# Side-chain preferences of a nanobody modelled against a Flavobacterium DUF306 protein

The target, a DUF306 domain-containing protein from Flavobacterium or possibly one domain of it, had this sequence: MKRILTLGAIGLIALFESCGTAKSGPAIDILTDTNWQLTTINGKAADSTNYNSGLPVAYFSTDNKITGNGGCNRYNGSYNINDEGGINISQMASTKMFCPGNGESDYLKALESADGASVEKDKLVLLKGIEEVLVFKPKK

The starting binder, a nanobody of 115 residues, had this sequence: QVQLQESGGGLVQAGGSLRLSCAVSGIILSDYTMYWYRQAPGKQRELVAIIFISGMKRYADSAKGRFTISRDNTKNTVYLQMDNLKPEDTAVYYCNAKSGSLDYWGQGTQVTVSS

The site lay on the target strands carrying G85, D115 to E120 and L127, and on the loop carrying G129 and I130. The nanobody approached it mainly through CDR2. Binder I50 and the framework residue L47 rested against target I130, binder F52 against S118 and L127, binder I53 against E120, and binder M56 against G85, A117 and S118. Binder R58 supplied the polar links, to target D115 and G129. Positions are numbered sequentially along each chain, without an antibody numbering scheme.

All structures and effects described here were computed, and none was confirmed by experiment. Each mutant was made from the best design so far, called the current lead, and was compared with it.

## The far side of CDR2

The first mutant changed M to Q at position 56 of the binder, where methionine had lain against target G85, A117 and S118. The change was predicted to destabilize the complex, and the starting design remained the current lead. The mutant could not be placed reliably on the target. Glutamine is close to methionine in length but ends in an amide, and this patch of small residues probably offered it too little hydrogen bonding to repay the loss of water.

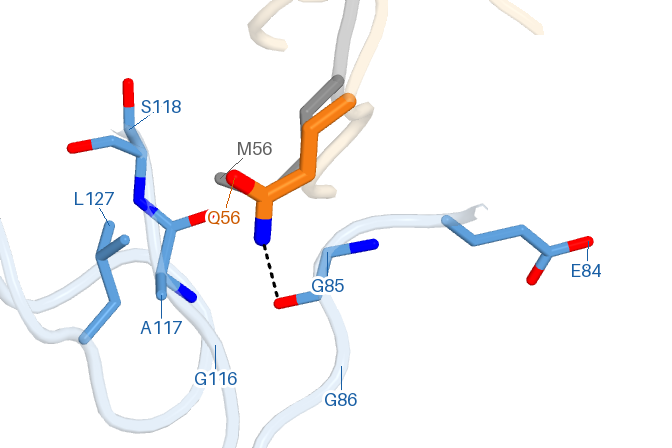
The M to Q change at binder position 56 near target G85, A117 and S118, with the old side chain in gray, the new one in orange and target residues in blue. In every panel, a dashed line is a polar contact in that particular model; a bond that most other predictions lack is treated as absent in the text.

The next mutant combined M to L at position 56 with Y to H at position 59. The methionine had the contacts just described, whereas the tyrosine only grazed target I130. The modelled interface improved, and this mutant became the current lead with both changes. L56 lay against target G85 and S118, and H59 remained at the margin of I130. Elsewhere, binder F52 gained contact with target V125 and E132, and binder S54 formed a hydrogen bond to target S118. A shorter nonpolar side chain at 56 may have let the loop settle closer, but neither change was tested alone, so the credit could not be assigned.

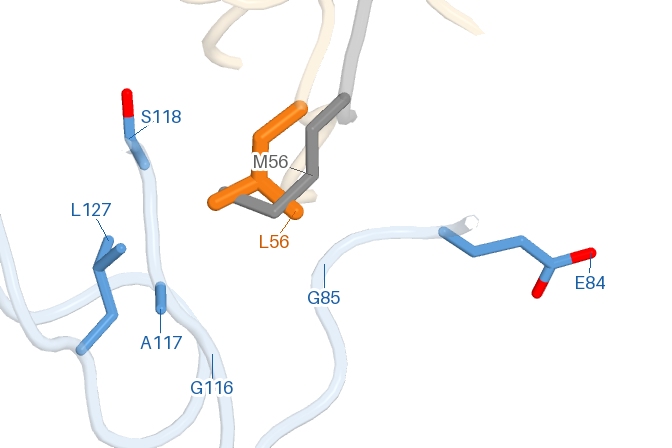
The M to L change at binder position 56, shown with target G85, A117 and S118.

## The middle of CDR2 and the CDR1 flank

Binder F52 now spanned target S118, V125, L127 and E132. A change of F to I at position 52 was predicted to be very harmful and was discarded. No dependable binding arrangement emerged. Isoleucine kept the nonpolar character, which suggested that the size and flat face of the ring also mattered for covering the target's V125 and L127.

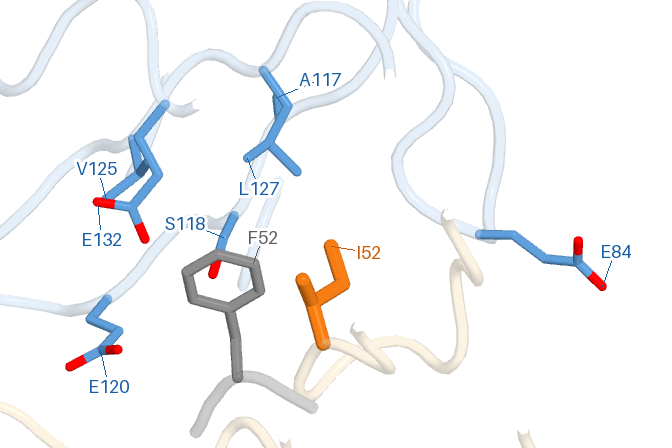
The F to I change at binder position 52, facing target S118, V125, L127 and E132.

In CDR1, T to V at position 33 replaced a threonine that only brushed target E120. The modelled interface deteriorated sharply, leaving the current lead in place. The mutant had no well-defined position on the target. Valine has nearly the shape of threonine but lacks its hydroxyl, which may have supported the binder's own loops or suited the acidic surroundings. So faint a contact did not explain so large an effect.

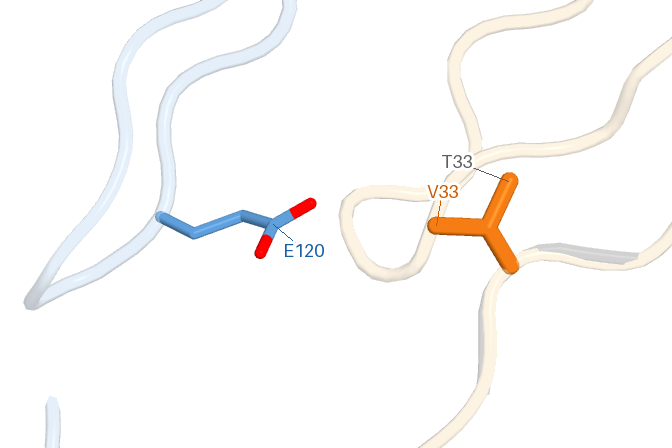
The T to V change at binder position 33 near target E120, with the mutant laid onto the earlier design's pose.

Nearby, Y to D at position 35 removed a tyrosine that just reached target E132. This change was predicted to destabilize the complex severely and was not kept. D35 made no consistent contact with the target. A plausible reading was that aspartate was too short to fill the tyrosine's space and also brought a negative charge toward the target's glutamate.

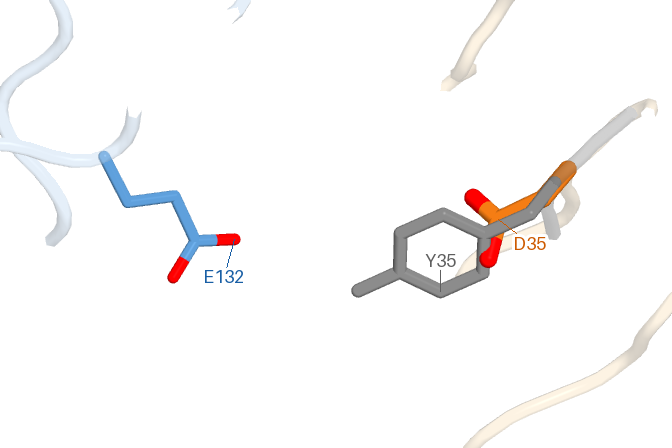
The Y to D change at binder position 35, shown with target E132.

## The CDR2 turn and position 35

At the turn of CDR2, S to D at position 54 replaced a serine that lay against target S118 and was hydrogen-bonded to it. The change was predicted to stabilize the complex, and the mutant took over as the current lead. D54 preserved these interactions and added a hydrogen bond to the backbone of target V119. The carboxylate apparently reached both the serine hydroxyl and the strand's main chain, a fit that seemed to outweigh any repulsion from target E120.

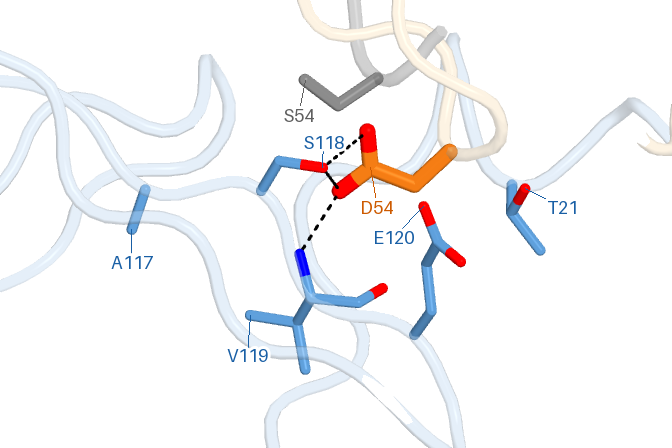
The S to D change at binder position 54, beside target S118, V119 and E120.

In this new lead, binder Y35 formed a hydrogen bond to target E132. With Y to I at position 35, the modelled interface deteriorated, so tyrosine was retained. I35 had no lasting contact with the target. Binder I50 also lost its contact with target I130, and binder F52 its contact with V125. Isoleucine could not donate a hydrogen bond, and the wider losses suggested that the tyrosine helped to seat the neighbouring CDR2 residues.

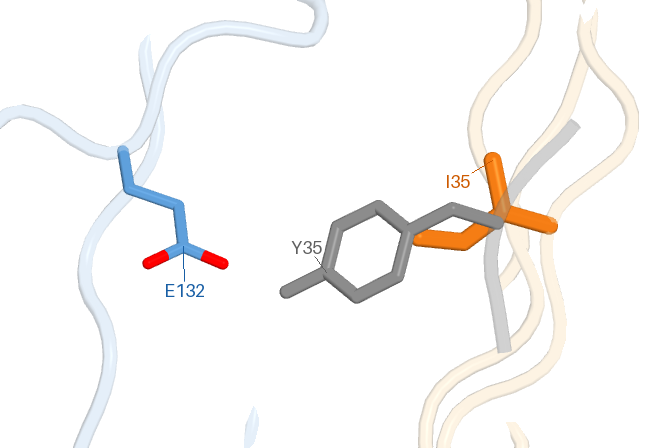
The Y to I change at binder position 35, with target E132 drawn.

## The residues around target I130

Binder R58 made a salt bridge with target D115, hydrogen-bonded to the backbone of D115 and G129, and leaned on I130. Changing R to Y at position 58 was predicted to be strongly harmful, and the current lead stood. The prediction gave no trustworthy placement for the mutant. Tyrosine carries no positive charge and has only its hydroxyl to donate, so it probably could not tie the acidic side chain and the backbone carbonyls together as the guanidinium group had.

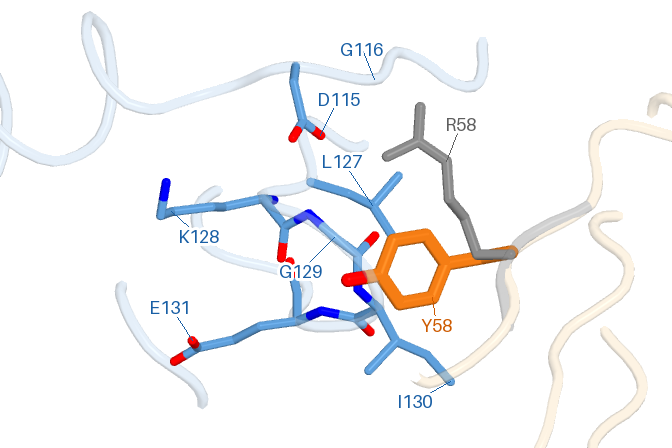
The R to Y change at binder position 58 near target D115, G129 and I130, with the mutant laid onto the earlier design's pose.

Another mutant carried I to R at position 50, where isoleucine had rested on target I130. The complex was predicted to be destabilized, and the change was dropped. R50 still touched I130 and also lay against target E132, forming a salt bridge with it, while binder R58 gained contact with target G129. However, the hydrogen bond from binder Y35 to E132 disappeared. The arginine seemed to compete with the tyrosine for that glutamate while placing a charge beside a nonpolar residue, so a new salt bridge did not amount to a net gain.

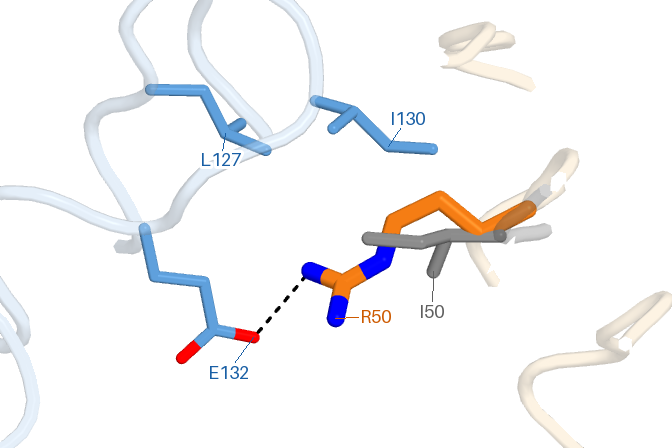
The I to R change at binder position 50, shown with target L127, I130 and E132.

## The residues facing target S118 and E132

The change of F to D at position 52 removed the ring that covered target S118, V125 and L127 near E132. The modelled interface deteriorated greatly, and phenylalanine stayed. As with isoleucine, the binder found no convincing position. Aspartate probably shared isoleucine's lack of a broad surface and added the cost of a negative charge among nonpolar side chains and a glutamate.

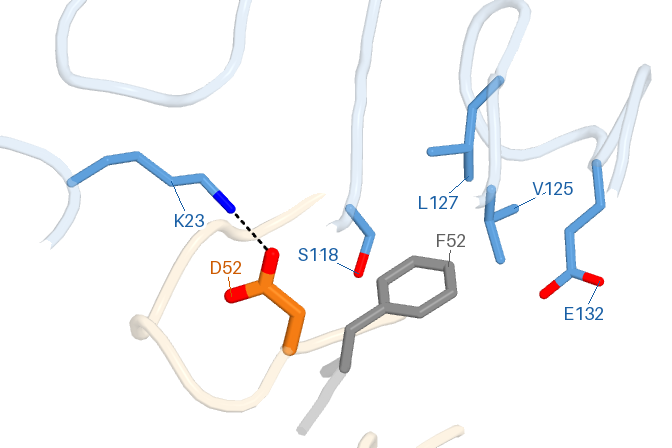
The F to D change at binder position 52, facing target S118, V125, L127 and E132.

Next came D to V at position 54, where aspartate had hydrogen-bonded to target S118 and to the backbone of V119. The change was predicted to be harmful and was not carried forward. V54 lay against target E120 instead, with neither hydrogen bond. Nonpolar contact appeared to be a poor substitute for polar pairing with this strand.

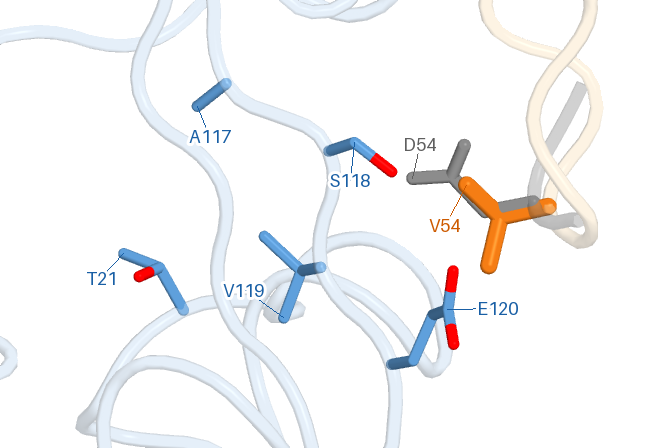
The D to V change at binder position 54, beside target S118, V119 and E120.

The change of Y to F at position 35 kept the ring and removed only the hydroxyl that bonded to target E132. It was predicted to destabilize the complex, and the current lead was unchanged. F35 held no stable contact with the target. This was the most direct indication that the hydroxyl itself contributed, since aromatic bulk alone did not match tyrosine.

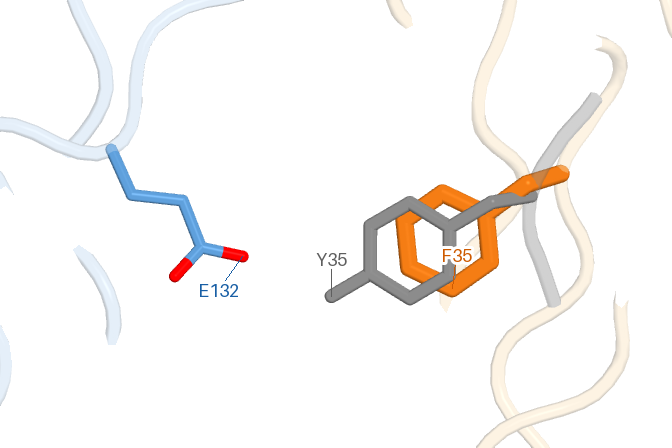
The Y to F change at binder position 35, near target E132.

With D to A at position 54, the carboxylate linking the binder to target S118 and V119 gave way to a methyl group. The predicted harm was large, and aspartate was kept. A54 only skimmed target S118, V119 and E120, and binder Y35 lost its hydrogen bond to target E132. Alanine offered neither the hydrogen bonds of serine and aspartate nor the bulk of valine, which may explain why it fared worst at this position.

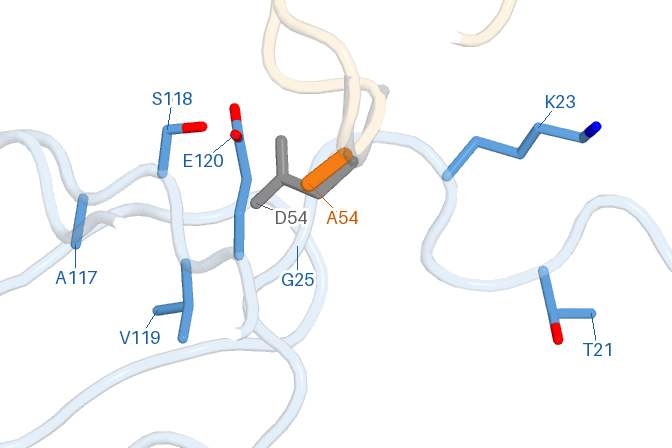
The D to A change at binder position 54, shown with target S118, V119 and E120.

## The patch around target G85

In the current lead, binder L56 rested against target A117 and S118. A change of L to V at position 56 was predicted to be helpful, and this mutant became the current lead. V56 touched target P26, G85 and S118. Binder R58 gained contact with target L127 and G129, although it gave up its hydrogen bond to the D115 backbone. The compact, branched valine probably fitted this shallow patch more closely while keeping it covered by a nonpolar group.

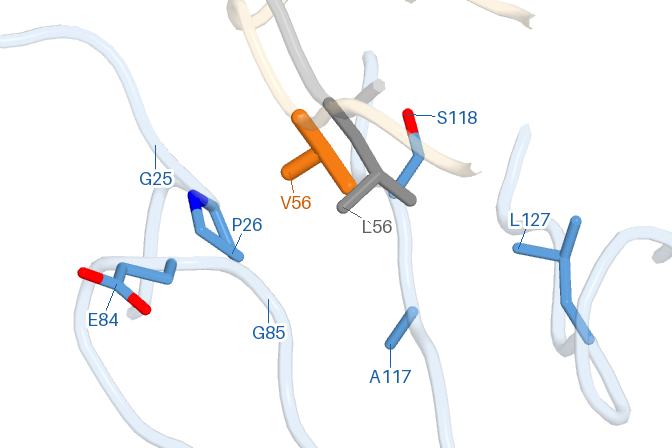
The L to V change at binder position 56, among target P26, G85, A117 and S118.

A further mutant paired Y to P at position 35 with V to A at position 56. The tyrosine had bonded to target E132, and the valine had lain against target P26, G85 and S118. Together the changes were predicted to destabilize the complex greatly, and neither was kept. The binder could not be positioned with any certainty. Proline removed the hydroxyl and may have distorted the binder's strand, while alanine may have been too small for its patch, but their effects could not be separated.

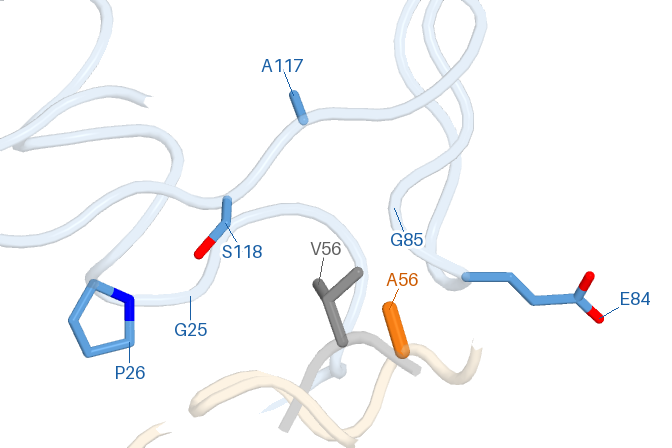
The V to A change at binder position 56, shown with target P26, G85 and S118.

## The assembled interface

The best design overall carried D54, V56 and H59, and had this sequence: QVQLQESGGGLVQAGGSLRLSCAVSGIILSDYTMYWYRQAPGKQRELVAIIFIDGVKRHADSAKGRFTISRDNTKNTVYLQMDNLKPEDTAVYYCNAKSGSLDYWGQGTQVTVSS

Its modelled interface was far better than that of the starting design and was predicted with confidence. In it, binder D54 also lay against target G25, and their backbones shared a hydrogen bond.

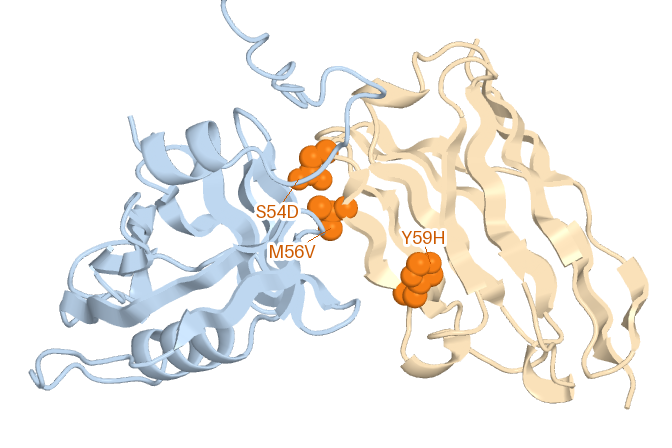
The whole final complex, with the target in pale blue, the binder in pale orange and the side chains that differ from the start as orange spheres.

## What the target asked of a binder

The predictions favored an interface carried by CDR2. Position 52 called for a broad aromatic ring over target V125 and L127, and position 58 for arginine against target D115 and the G129 backbone. Position 54 preferred a short hydrogen-bond acceptor, with aspartate the best tried, for target S118 and V119. Position 56 preferred a compact nonpolar side chain, best of all valine, near target P26 and G85. Isoleucine at 50 covered target I130 alongside the untested binder L47 and A60. In CDR1, the predictions favored tyrosine at 35, with its hydroxyl directed at target E132, and threonine over valine at 33. The value of H59 remained unresolved.

The changes to avoid, according to the same predictions, were a smaller or charged residue at 52, a nonpolar one at 54, a polar amide at 56, arginine at 50, loss of the arginine at 58, and loss of the tyrosine hydroxyl at 35.